The target is diphthamide biosynthesis protein 3 from Chlorophyta.

Target sequence: MAYEEVNLDDMKWDLELEAFTYECPCGDLFQITMDELEDGEEIANCPSCSLIVLVEYGDEELMRAKVRSLTGEGGPDDSMPPAGAKAIAT

Starting binder sequence: SNPEEEERRREIMKAFSPVINRSLAFKKRVKREGASEEVRKEFKELAEKEAERLYELLEKPEDPEIAKAFVKVIEEELERLEKLVNQ

All structures and binding outcomes here are computed predictions, with no laboratory measurement behind them.

## Mutant 1

Could A to Q at position 51 cost the binder some of its grip on the target?

Result: No, the predicted grip tightens. In the binder's second helix, A51 only grazes target V67 and T71. The longer glutamine rests against both and hydrogen bonds to T71, probably filling space that alanine leaves empty. This mutant becomes the parent sequence, the best design so far, which is replaced only when a mutant improves on it.

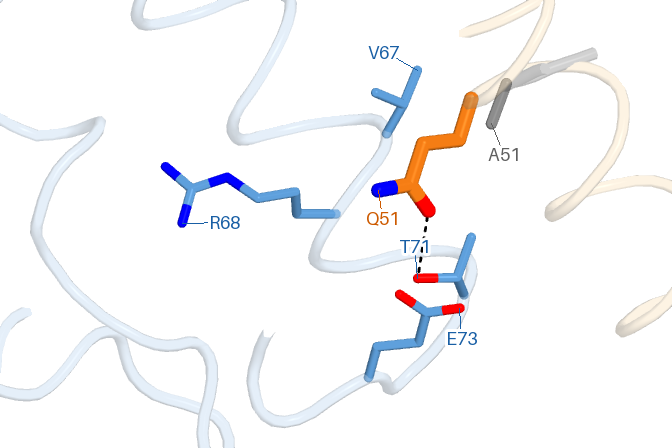
A to Q at position 51 near target V67, T71 and E73, with the old side chain gray, the new one orange and target residues blue. Only one of the repeated predictions is pictured each time, with dashes for its possible hydrogen bonds; the text goes by what most predictions agree on, which may be fewer bonds.

## Mutant 2

With A to F at position 47, does the binder hold the target more tightly than the parent sequence does?

Result: No, predicted binding is far weaker. A47, in the second helix, lies against target L70 and T71. Phenylalanine contacts V67 and L70 instead, and the binder shifts, losing contacts along both helices. The ring seems too large for this spot.

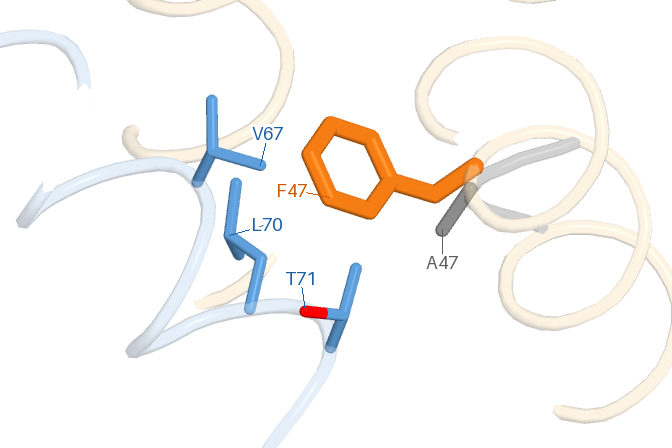
A to F at position 47 near target V67, L70 and T71, with the old binder overlaid on the new pose.

## Mutant 3

Does Q to S at position 51 enhance binding?

Result: No, it reduces predicted binding. Serine only brushes target V67 and T71, and the hydrogen bond to T71 disappears. Like alanine, it appears too short.

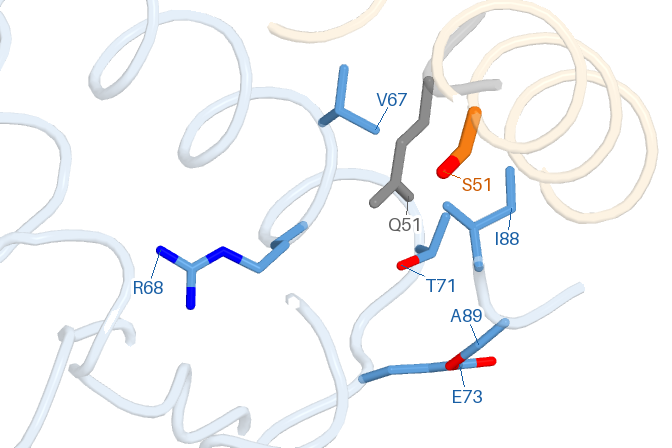
Q to S at position 51 near target V67, T71 and E73.

## Mutant 4

Do K to L at position 44 and E to M at position 50 leave affinity intact?

Result: No, predicted affinity actually increases. Both positions are in the second helix. Leucine settles against target T71, which lysine hardly reached, while methionine, like the glutamate before it, just skims target L70. Added nonpolar contact may explain the gain, but neither change is tested alone. Both enter the parent sequence.

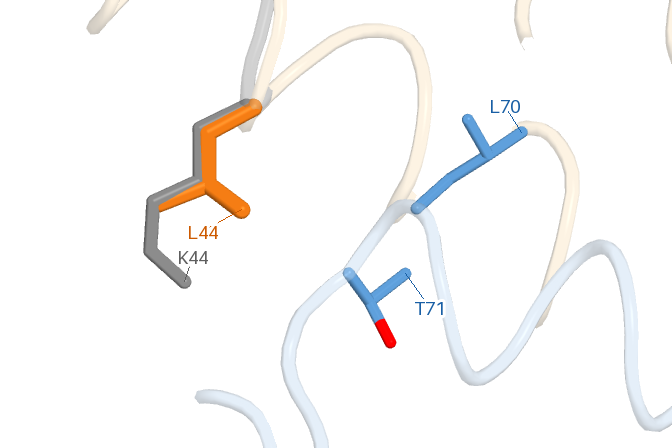
K to L at position 44 near target L70 and T71, with the old binder overlaid on the new pose.

## Mutant 5

Could N to V at position 21 and Y to K at position 55 cost the binder some grip?

Result: Yes, the modelled grip loosens sharply. N21, in the first helix, hydrogen bonds to target K66, which valine's side chain cannot do. Y55, in the second, lies against target R64 and I88, and lysine's positive charge may sit poorly near that arginine. Neither new residue keeps a lasting contact, so either could be responsible.

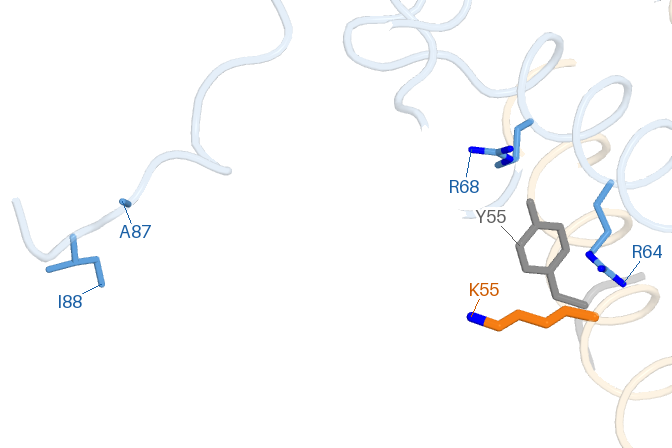
Y to K at position 55 near target R64, R68 and I88.

## Mutant 6

Does the mutant with Q to R at position 51 bind more tightly than the parent sequence?

Result: No, predicted binding is essentially unchanged. Arginine covers target V67 and T71 as glutamine does, suggesting that another long, polar side chain can serve here. The parent sequence keeps Q51.

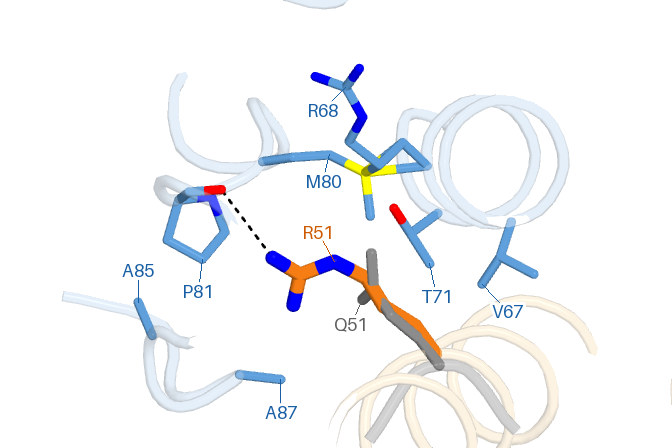
Q to R at position 51 near target V67, R68 and T71.

## Mutant 7

Do F to Y at position 16 and L to F at position 58 enhance binding?

Result: No, they reduce computed binding. In the first helix, Y16 presses on target M63, which F16 only grazes. In the second, F58 keeps leucine's contact with target E60 and adds R64. These extra contacts do not explain the decline, and the two changes cannot be separated.

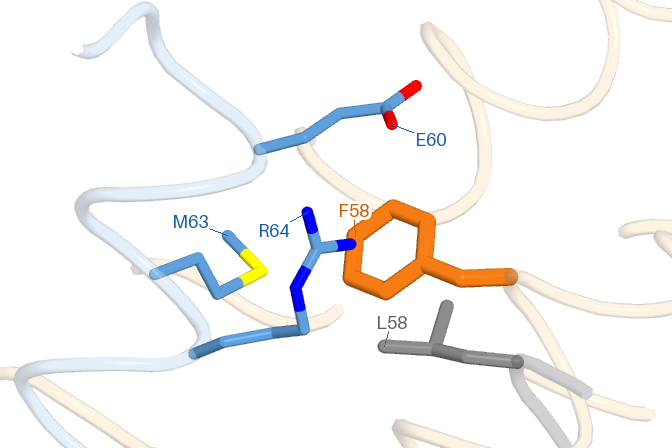
L to F at position 58 near target E60, M63 and R64.

## Mutant 8

Does L to Q at position 24 leave affinity intact?

Result: Yes, predicted affinity holds about level. From the first helix, glutamine keeps leucine's contacts with target K66 and L70 and adds a hydrogen bond to target E38, while binder F43 loses touch with target L70. Gain and loss may cancel, and L24 stays.

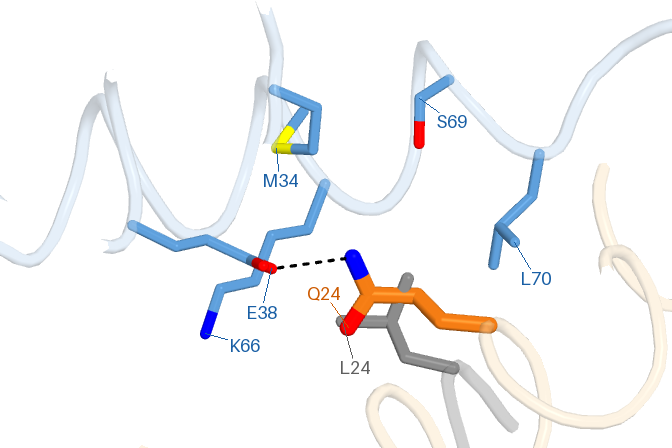
L to Q at position 24 near target E38, K66 and L70.

## Mutant 9

Could E to P at position 52 loosen the binder's grip?

Result: No, the predicted grip stays much as before. Neither residue makes lasting contact with the target. Proline usually strains a helix, yet the model tolerates it in this second one, and nearby binder Q51 and L54 even gain contacts. The change is not kept.

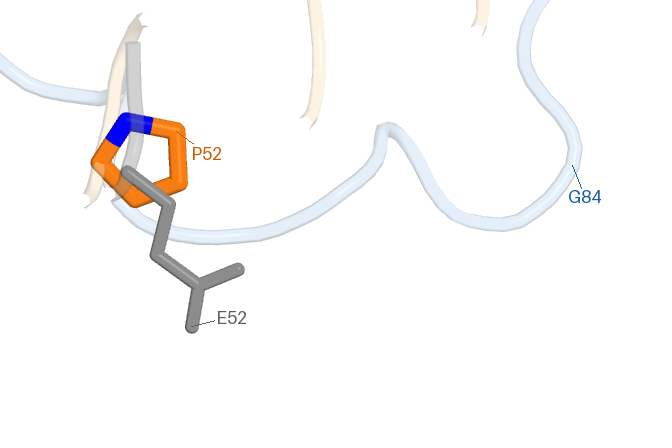
E to P at position 52, shown with target G84.

## Mutant 10

Does the mutant with R to E at position 9 bind more tightly than the parent sequence?

Result: No, modelled binding is weaker. R9, in the first helix, forms a salt bridge with target E60. Glutamate loses that bridge and probably repels the like charge. Binder L58 also loses its contact with E60.

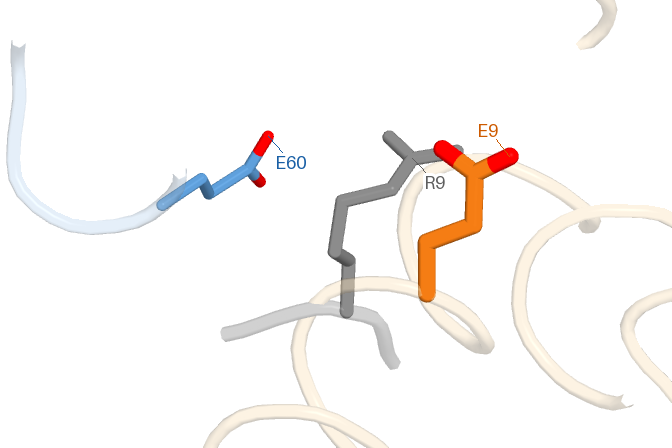
R to E at position 9 near target E60.

## Mutant 11

Do I to M at position 20 and Y to D at position 55 enhance binding?

Result: No, predicted binding falls. In the first helix, methionine retains isoleucine's contacts with target M63, K66 and V67. Aspartate gives up tyrosine's contacts with target R64 and I88. As both charged replacements for Y55 lose contact, the ring may matter, though neither is tested alone.

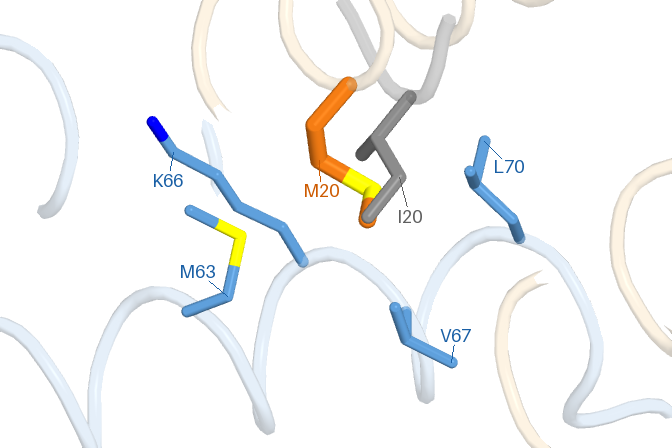
I to M at position 20 near target M63, K66, V67 and L70.

## Mutant 12

Does L to F at position 24 leave affinity intact?

Result: No, computed affinity drops steeply. The ring reaches target M34 and E38 as well as K66 and L70, but the binder shifts and loses contacts with target D59, M63 and R64. Since glutamine is tolerated here, bulk is the likely problem.

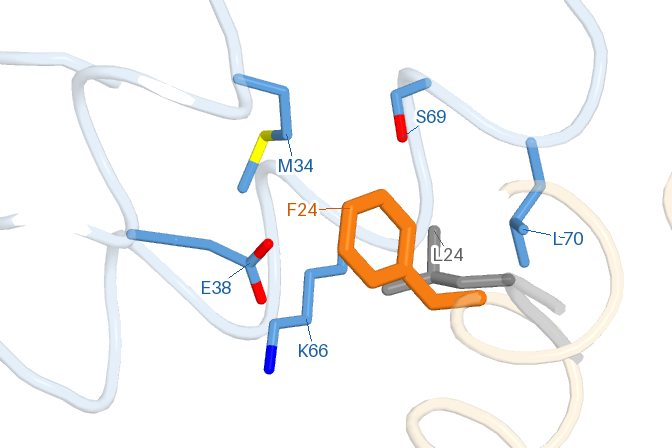
L to F at position 24 near target M34, E38, K66 and L70.

## Mutant 13

Could F to S at position 16 cost the binder some grip?

Result: Yes, the predicted grip loosens greatly. Serine loses phenylalanine's light contact with target M63, and binder L58 leaves target E60. That seems too little to explain the drop. The ring may also support the binder's own fold.

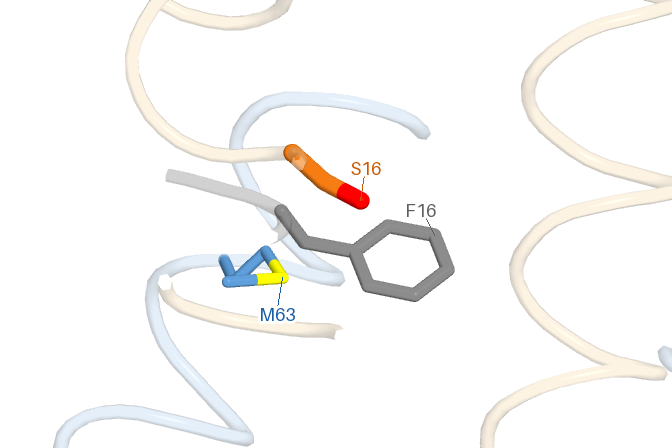
F to S at position 16 near target M63.

## Mutant 14

Does the mutant with L to Y at position 54 bind more tightly than the parent sequence?

Result: No, binding is predicted to be weaker. In the second helix, tyrosine keeps leucine's contact with target M63 and adds V67, but binder L58 loses target E60. The larger side chain may crowd a snug site.

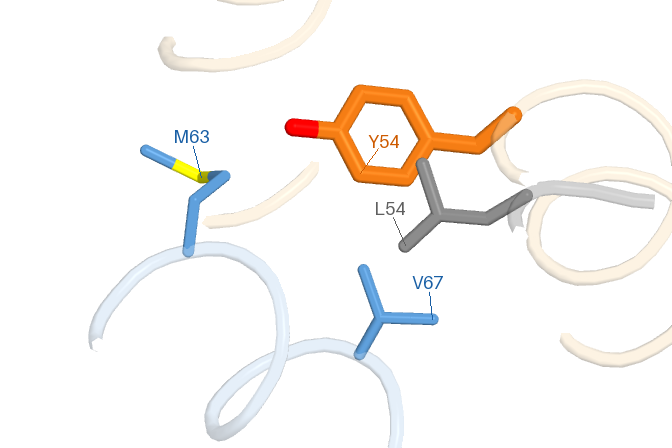
L to Y at position 54 near target M63 and V67.

## Mutant 15

Do R to E at position 9 and Q to M at position 51 enhance binding?

Result: No, they greatly reduce predicted binding. The salt bridge to target E60 disappears again, while methionine keeps glutamine's contacts with target V67 and T71. Binder M13 loses target D59, and binder L54 loses target M63. The pair fares worse than the change at position 9 alone, suggesting that position 51 benefits from polarity as well as length.

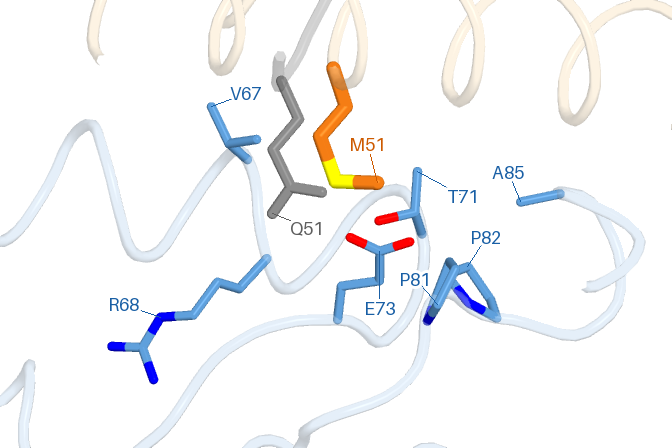
Q to M at position 51 near target V67, T71 and E73.

## Mutant 16

Does E to Q at position 48 leave affinity intact?

Result: No, predicted affinity rises. In the second helix, glutamine keeps glutamate's contact with target T71 and adds a hydrogen bond to target E73, whose backbone now also bonds to binder Q51. Swapping a negative charge for a hydrogen bond donor probably suits this acidic neighbor. The change is kept.

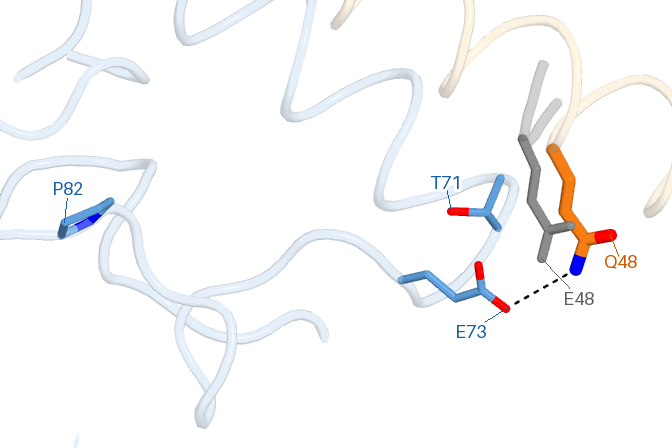
E to Q at position 48 near target T71 and E73.

## What the predictions favor

The best design carries K to L at position 44, E to Q at position 48, E to M at position 50 and A to Q at position 51. It is predicted to bind far better than the starting binder.

Final binder sequence: SNPEEEERRREIMKAFSPVINRSLAFKKRVKREGASEEVRKEFLELAQKMQERLYELLEKPEDPEIAKAFVKVIEEELERLEKLVNQ

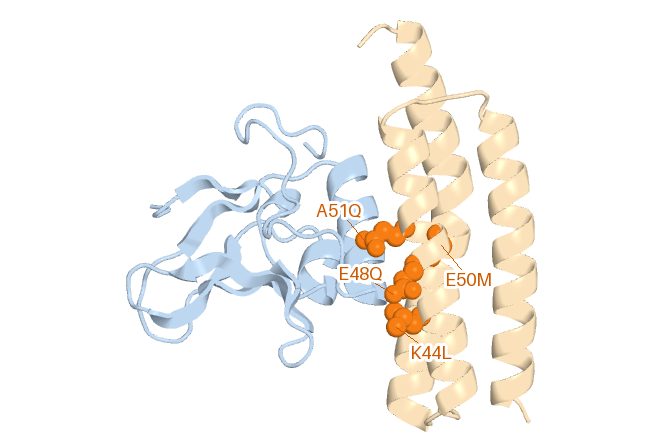
The final complex, with the target pale blue, the binder pale orange and the changed side chains as orange spheres.

The predictions favor a nonpolar surface along the target helix bearing M63, V67, L70 and T71, supplied by binder M13, I20, L24, F43, L44, A47 and L54. Position 47 does best small, position 24 accepts leucine or glutamine, and position 16 seems to need a large side chain.

Around this surface they favor matched polar groups. On the binder, that means a long, polar residue at position 51 and a neutral amide at 48 near target T71 and E73, and a positive charge at 9 facing target E60. The final model also retains binder N21 bonded to target K66, binder Y55 against target R64, and salt bridges from binder K28 and K31 to target D35 and E18.

The predictions disfavor aromatic rings at binder positions 24, 47 and 54, short side chains at 16 and 51, and negative charges facing target E60 or E73.